A nanobody against Pseudomonas Immunity protein 26

The surface that the nanobody covered on Immunity protein 26 from Pseudomonas was made mostly of loops, with a few strand residues and a small piece of helix. It mixed hydrophobic side chains with polar and charged ones. All structures and outcomes here were computed by a model, and none was measured in an experiment.

Target sequence: MKSKKLKVIPGDIFAVPLSRREPLYGYIRAYQDPDIAILPIVSRGILSNIMSFIELKSYQDILTIRKPMESGEWPKVASIPFPDEESTWAPPRKQVSDIRPDIRLVVSKGEFIPASIFGKFEELPPLVKLNSEALIQRILELSKEFNTLNRDDSK

Starting nanobody: EVQLVESGGGLVEAGGSLRLSCVASGLTFSNYDMAWFRQVPGQEREFVSHIESKDSSAYYADSVKGRFTISRDNAKNAMYLQMNELKPDDTAVYYCAANSIPGFPSSNANAYDFWGQGTQVTVSS

Co-folded model of the target and the binder:
Amino acid sequence: MKSKKLKVIPGDIFAVPLSRREPLYGYIRAYQDPDIAILPIVSRGILSNIMSFIELKSYQDILTIRKPMESGEWPKVASIPFPDEESTWAPPRKQVSDIRPDIRLVVSKGEFIPASIFGKFEELPPLVKLNSEALIQRILELSKEFNTLNRDDSK
Amino acid sequence: EVQLVESGGGLVEAGGSLRLSCVASGLTFSNYDMAWFRQVPGQEREFVSHIESKDSSAYYADSVKGRFTISRDNAKNAMYLQMNELKPDDTAVYYCAANSIPGFPSSNANAYDFWGQGTQVTVSS
């Protein structure tokens, strides 16, 4: 029996299992498809109180496939709406192809725009596309800079 | 469910030719850029070739330029790799891969979302 595909909307926060052996979790917040924000949070056990972090700030914006969020493999733990429609989009990012370095594009609001139209191209952060396994490894690497929290202390 | 299934591998003498096929199901094939990677045991997967969904623009690793030709047939949900002038160094497992972001050819395996199981190519000297 197939599981139903879960909806993902901007502001949804998902726990990402970082280890097969330990209850270690990272956290991501969905933008408009296809982007997510890595949150600077890692925990032992899934945090149930993440809603208390109203000012959660993206540590790094990543383009990634939504399948693990839609399947429930990465469980949704909260939903914190963005303050306006504009902020539901990941910030603009630049891409230079490693195979064709003459190809220079900006990804903005789900569209790929030639660099010649978009000002201040060189100042934009790079677009990072990661498949799901690579995203987990990225969060593990970054987690060295995060404060590790423990699962729900009901006190 | 997305599946990519490679076929056409085998044993061939140096200087020979093979044609690999990759048939996709469970995705809208015309929306995906496609690529071939190869892997020798104990080594990382190596980029071989990439073909764009939009206009079938093709890109090749330097080691295969002029010998390999990538193509696609969106009506058949299929991608192909024609391999000519094969060398023993081409011996590897060849993988089909799909990228959900069209228009950005990449040699980085981390950018590819779906992968086949691979087909063995062995080139004898």

Residues are numbered sequentially along each chain, not by an antibody scheme. In the starting design, CDR3 made most of the contacts, reaching from the target's Gln95–Ile99 loop to its Lys129, Asn131 and Ala134. The binder's framework Phe47 and CDR2 Tyr59 also lay against target Ile99. Each trial was made on the incumbent, the best design so far, and compared with it. Replacements were all in the binder, and in CDR3 unless noted.

Trial 1, S100G/F114T, was predicted to weaken binding. Binder Phe114 had rested against target Ile65, a contact the smaller threonine did not keep, and Gly100 gave up serine's faint touch on target Lys129. Lost hydrophobic cover or a looser loop could explain the result.

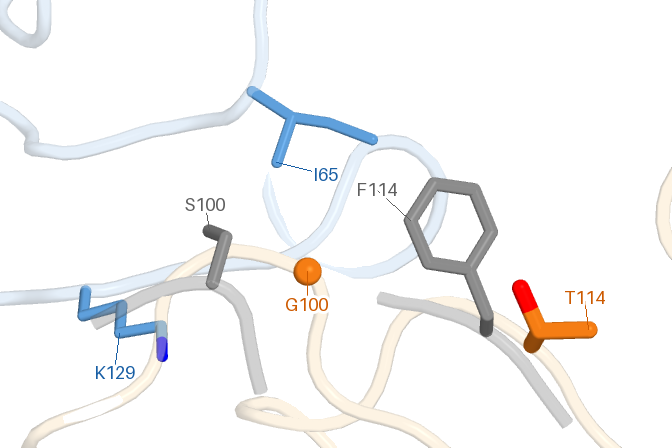
F114T and S100G with target Ile65 and Lys129, showing old side chains in gray, new ones in orange and target residues in blue. Dashes in these pictures mark polar contacts in a single prediction; only those that persist from model to model count as bonds in the text.

With S107K/D113N, trial 2 was far less likely to bind, by the model. Binder Ser107 had hydrogen-bonded to target Asp98, and binder Asp113 had formed a salt bridge with target Lys129. Lysine is much longer than serine and asparagine lacks the charge, so both interactions were probably disrupted, but the variant could not be placed reliably on the target.

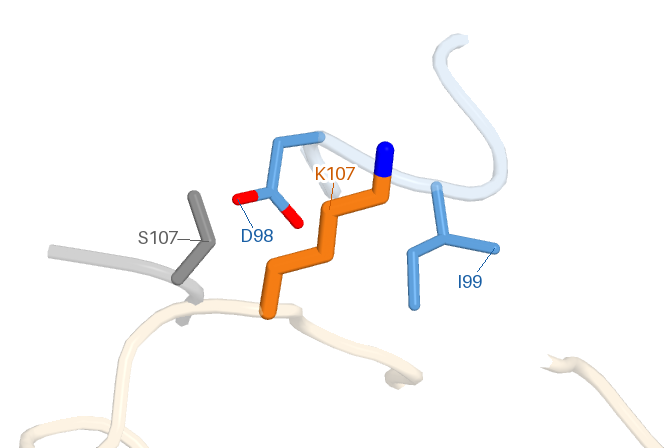
S107K beside target Asp98 and Ile99.

Trial 3 introduced F104T/Y112S and left predicted binding about the same. Binder Thr104 still touched target Phe112, though no longer Gln95, and binder Ala111 came to rest on target Lys129. Binder Ser112 kept the backbone hydrogen bond to target Asn131. Neither aromatic ring seemed essential, and the starting design remained the incumbent.

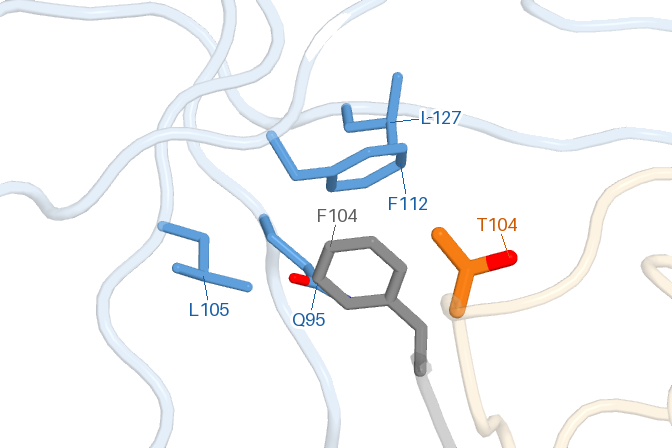
F104T with target Gln95, Leu105, Phe112 and Leu127.

The I101W/A111N variant of trial 4 was expected to be a much weaker binder. Binder Ile101 had nestled among target Leu63, Phe112 and Lys129, whereas tryptophan reached only Phe112. Binder Asn111 lacked alanine's backbone bond to Lys129, and its neighbours lost backbone bonds to target Asn131. Binder Phe104 found target Val96 and Ser97, suggesting that added bulk had displaced the loop.

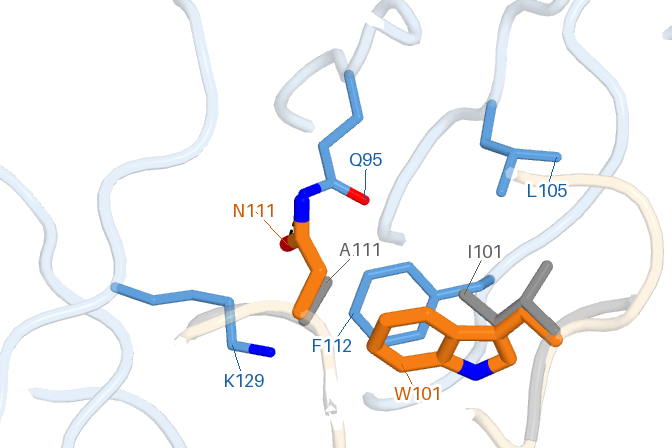
I101W and A111N with target Gln95, Leu105, Phe112 and Lys129, the old binder laid onto the new pose.

In trial 5, A111P/Y112L was predicted to weaken binding sharply. The original binder residues had made backbone hydrogen bonds to target Lys129 and Asn131. Proline has no amide hydrogen and restricts the chain, which may have spoiled this arrangement, although no dependable pose emerged to show it.

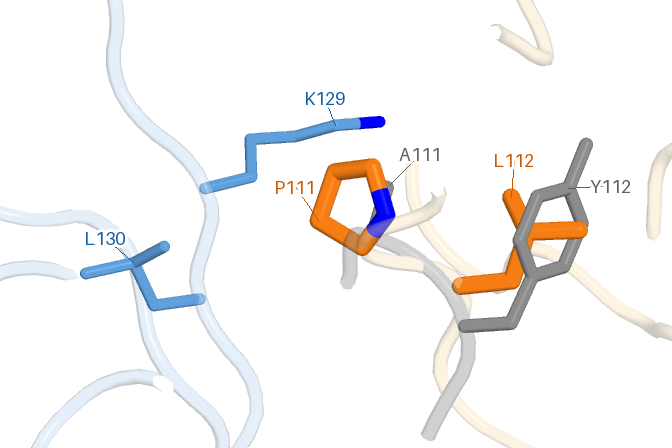
A111P and Y112L near target Lys129 and Leu130.

Trial 6 combined Y59H/A109K, the first of them in CDR2, and was predicted to strengthen binding. Like tyrosine, binder His59 lay against target Ile99 and Arg100, while Lys109, like alanine, only grazed target Asn131. Binder His50 newly touched Ile99, perhaps given room by the smaller ring, though neither replacement could be credited alone. This design became the incumbent.

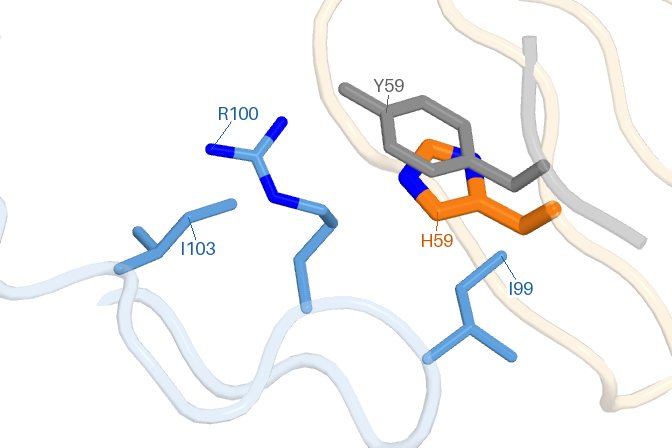
Y59H with target Ile99, Arg100 and Ile103.

Trial 7, G103R/A111V, was more likely to bind, by the model. Binder Arg103 kept the backbone hydrogen bond to target Gln95, and Val111 kept the one to target Lys129, so the contacts did not explain the gain. Replacing glycine and adding a branched side chain may have steadied the loop. Both replacements were carried forward in the new incumbent.

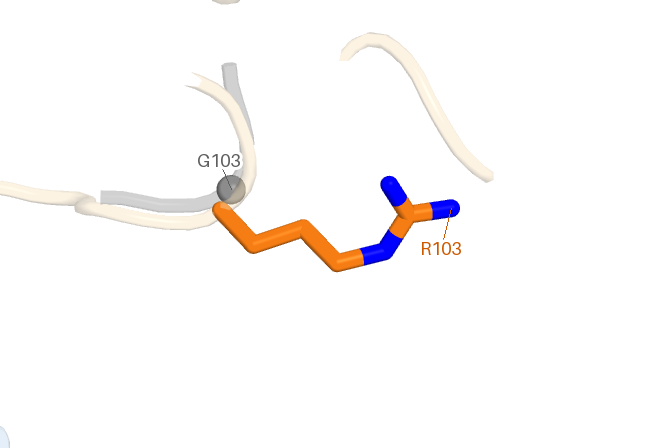
G103R, with no target residue close enough to be drawn.

For H59Y/K109P in trial 8, predicted binding was essentially unchanged. The restored CDR2 tyrosine added a hydrogen bond to target Arg100, but binder His50 lost its contact with target Ile99, possibly an even trade. Binder Pro109 only brushed target Asn131. The incumbent kept His59 and Lys109, though neither appeared indispensable.

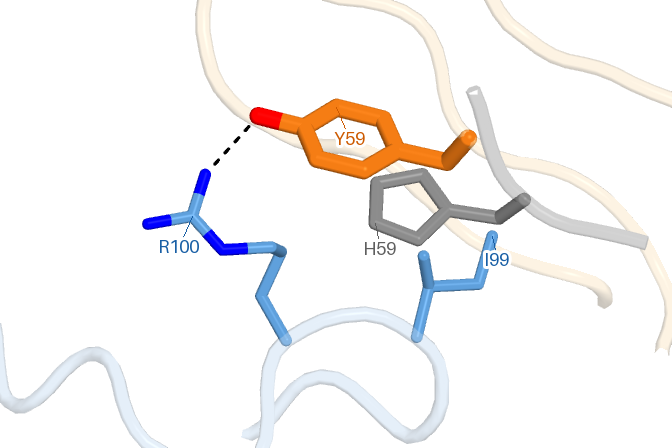
H59Y with target Ile99 and Arg100.

Trial 9 made I101V/D113K and was expected to be a far weaker binder. Valine shortened the binder side chain that had met target Leu63 and Phe112, and lysine put a positive charge where binder Asp113 had paired with target Lys129. Repulsion was a plausible cause, but the binding position was too uncertain to tell.

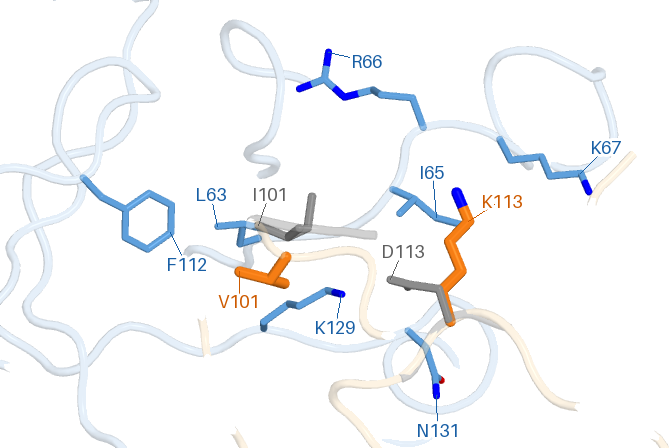
I101V and D113K with target residues including Leu63, Ile65, Phe112 and Lys129, the variant laid onto the earlier design's pose.

S107G/Y112I, in trial 10, was predicted to weaken binding greatly. Backbone bonds to target Asp98 and Asn131 survived, but binder Gly107 had no hydroxyl for the side-chain bond to Asp98. That loss offered the most direct explanation, though binder Ile112 may have contributed.

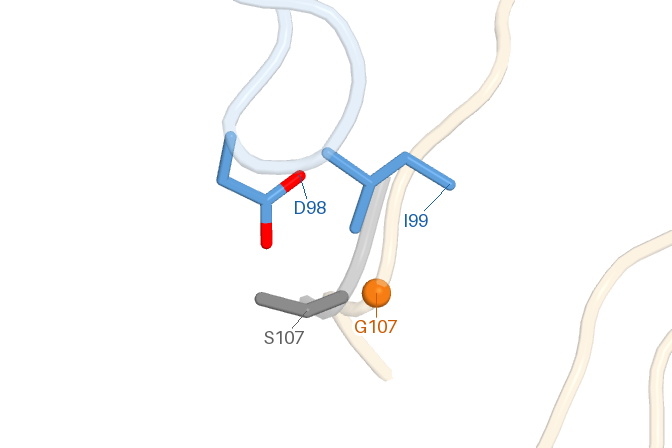
S107G beside target Asp98 and Ile99.

By the model, S106D/S107Q made trial 11 much less likely to bind. Binder Ser106 had skimmed target Asp98 and Ile99, and aspartate there brought a like charge close to Asp98. Binder Gln107 leaned on both target residues and kept the backbone bond, but lost serine's side-chain bond. These changes apparently outweighed a new contact between binder Arg103 and target Phe112.

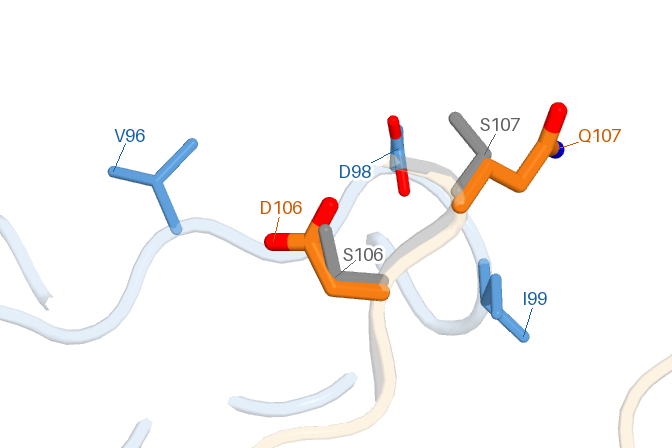
S107Q and S106D with target Val96, Asp98 and Ile99.

Trial 12 carried P102L/V111D and was expected to be a much weaker binder, with no reliable pose. Binder Pro102 had made no lasting target contact, while Val111 had bonded through its backbone to target Lys129. Despite that nearby lysine, aspartate may have been unsuitable, perhaps because the position favored a small nonpolar group. Losing proline could also have altered the loop.

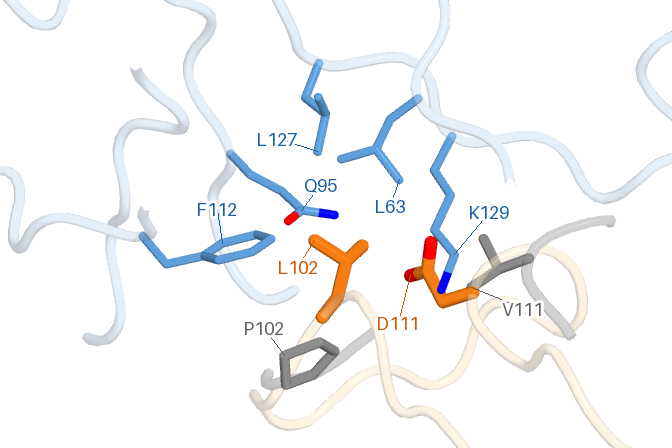
P102L and V111D with target Leu63, Gln95, Phe112, Leu127 and Lys129.

A large weakening of binding was predicted for S106I/Y112Q in trial 13. Binder Ile106 only grazed target Ile99, and Gln112 kept the backbone bond to target Asn131. Elsewhere, binder His50 came away from Ile99 and binder Pro105 from target Ile103, suggesting a poorer fit against this target loop.

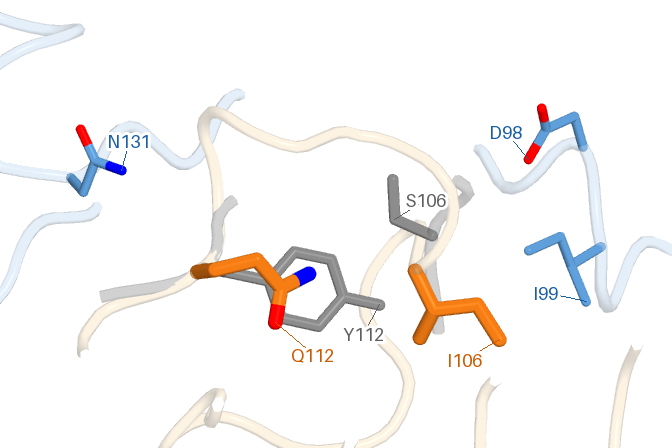
S106I and Y112Q with target Asp98, Ile99 and Asn131.

Trial 14, N110L/V111A, was far less likely to bind, by the model. Binder Leu110 retained asparagine's backbone bonds to target Asn131 and its contact with Ala134, and binder Ala111 still bonded to target Lys129. The contacts left the decline unexplained. Undoing the earlier valine replacement may have mattered, as may losing a polar side chain that helped shape the loop.

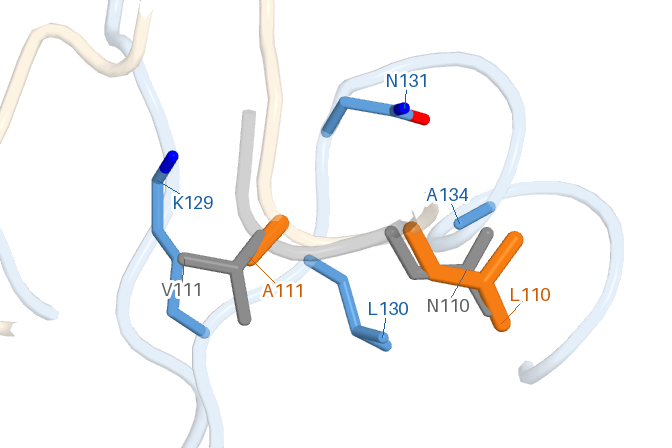
N110L and V111A with target Lys129, Leu130, Asn131 and Ala134.

In trial 15, S106Y/D113Q was predicted to weaken binding severely. Tyrosine put a large ring where binder Ser106 had sat near target Asp98 and Ile99, and neutral glutamine could not reproduce the salt bridge to target Lys129. Either might explain why the model found no convincing placement.

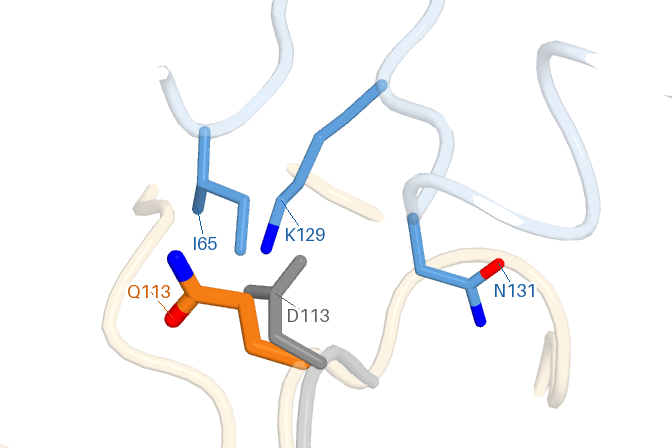
D113Q with target Ile65, Lys129 and Asn131, the variant laid onto the earlier design's pose.

The S107T/Y112W design of trial 16 was expected to be a weaker binder. Binder Thr107 preserved the backbone and side-chain bonds to target Asp98 and pressed against Asp98 and Ile99, while binder Trp112 kept the backbone bond to target Asn131. The retained hydroxyl may explain why this decline was milder than those involving lysine, glycine or glutamine at binder position 107. Extra bulk at either site could have caused it.

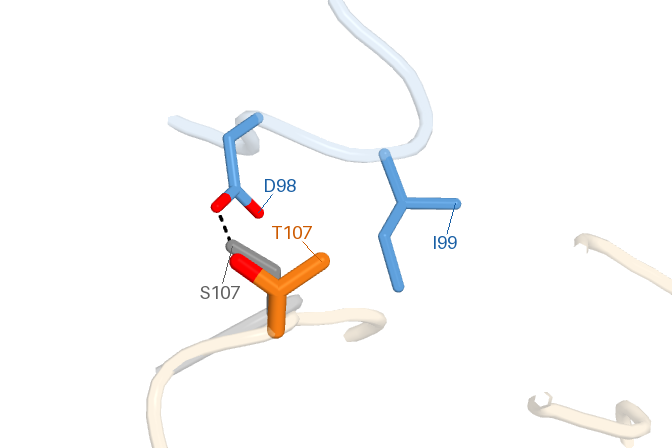
S107T beside target Asp98 and Ile99.

Trial 17, P102I/R103N, was about as likely to bind as the incumbent, by the model. Binder Ile102, like proline, had no lasting target contact, Asn103 kept the backbone bond to target Gln95, and binder Ser100 gained a hydrogen bond to target Lys129. This tolerance hinted that position 111 had mattered more in trials 7 and 12. The incumbent was retained.

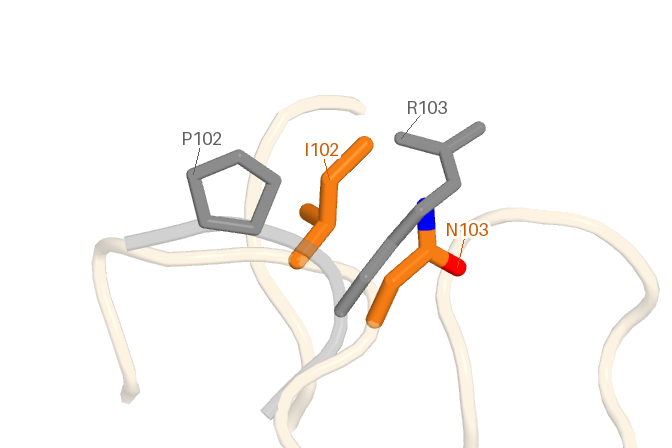
R103N and P102I, with no target residue close enough to be drawn.

With N99Y/D113L, trial 18 was predicted to weaken binding greatly, and its pose was unreliable. Binder Asn99 and Asp113 had both engaged target Lys129, by a hydrogen bond and a salt bridge respectively. Leucine might have suited nearby target Ile65, but the pair probably deprived the lysine of its polar partners.

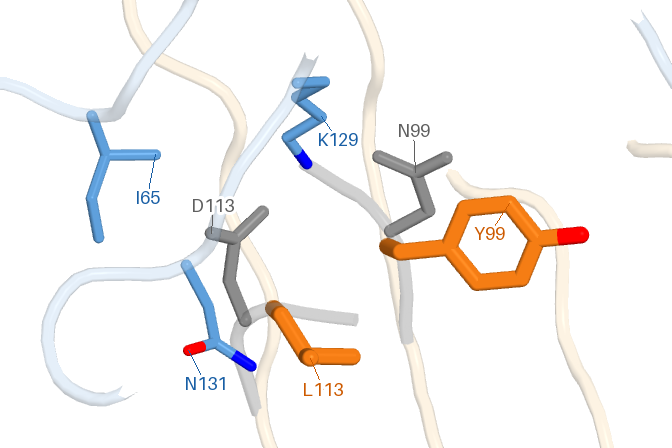
D113L and N99Y with target Ile65, Lys129 and Asn131, the variant laid onto the earlier design's pose.

The best design was therefore that of trial 7, carrying Y59H/G103R/A109K/A111V. It was expected to be a much stronger binder than the start, and its interface was confidently modelled, including a salt bridge between binder Glu52 and target Arg100.

Final nanobody: EVQLVESGGGLVEAGGSLRLSCVASGLTFSNYDMAWFRQVPGQEREFVSHIESKDSSAHYADSVKGRFTISRDNAKNAMYLQMNELKPDDTAVYYCAANSIPRFPSSNKNVYDFWGQGTQVTVSS

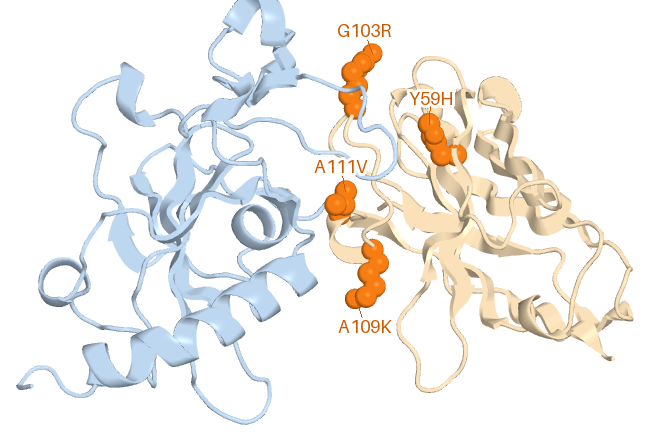
The final complex, with the target in pale blue, the binder in pale orange and side chains differing from the start as orange spheres.

The predictions favored a binder that met target Lys129 with a negative charge and a polar partner, here Asp113 and Asn99, and met target Asp98 with a small hydroxyl, here Ser107. Every variant lacking Asp113 lost a reliable pose, although, as in all these trials, another replacement was present. They also favored a mid-sized hydrophobe, binder Ile101, against target Leu63 and Phe112, ring side chains around target Ile99, and binder Phe114 by target Ile65.

Backbone bonds from binder positions 110–112 to target Lys129 and Asn131 were best accompanied by Asn110 and a small nonpolar residue such as Val111. At binder position 112, only serine appeared in place of tyrosine without a predicted loss, while positions 59, 102, 103, 104 and 109 allowed some variation. The predictions argued against bulk or negative charge at binder position 106, proline or polar residues at 111, and any replacement that removed the hydroxyl at 107 or the charge at 113.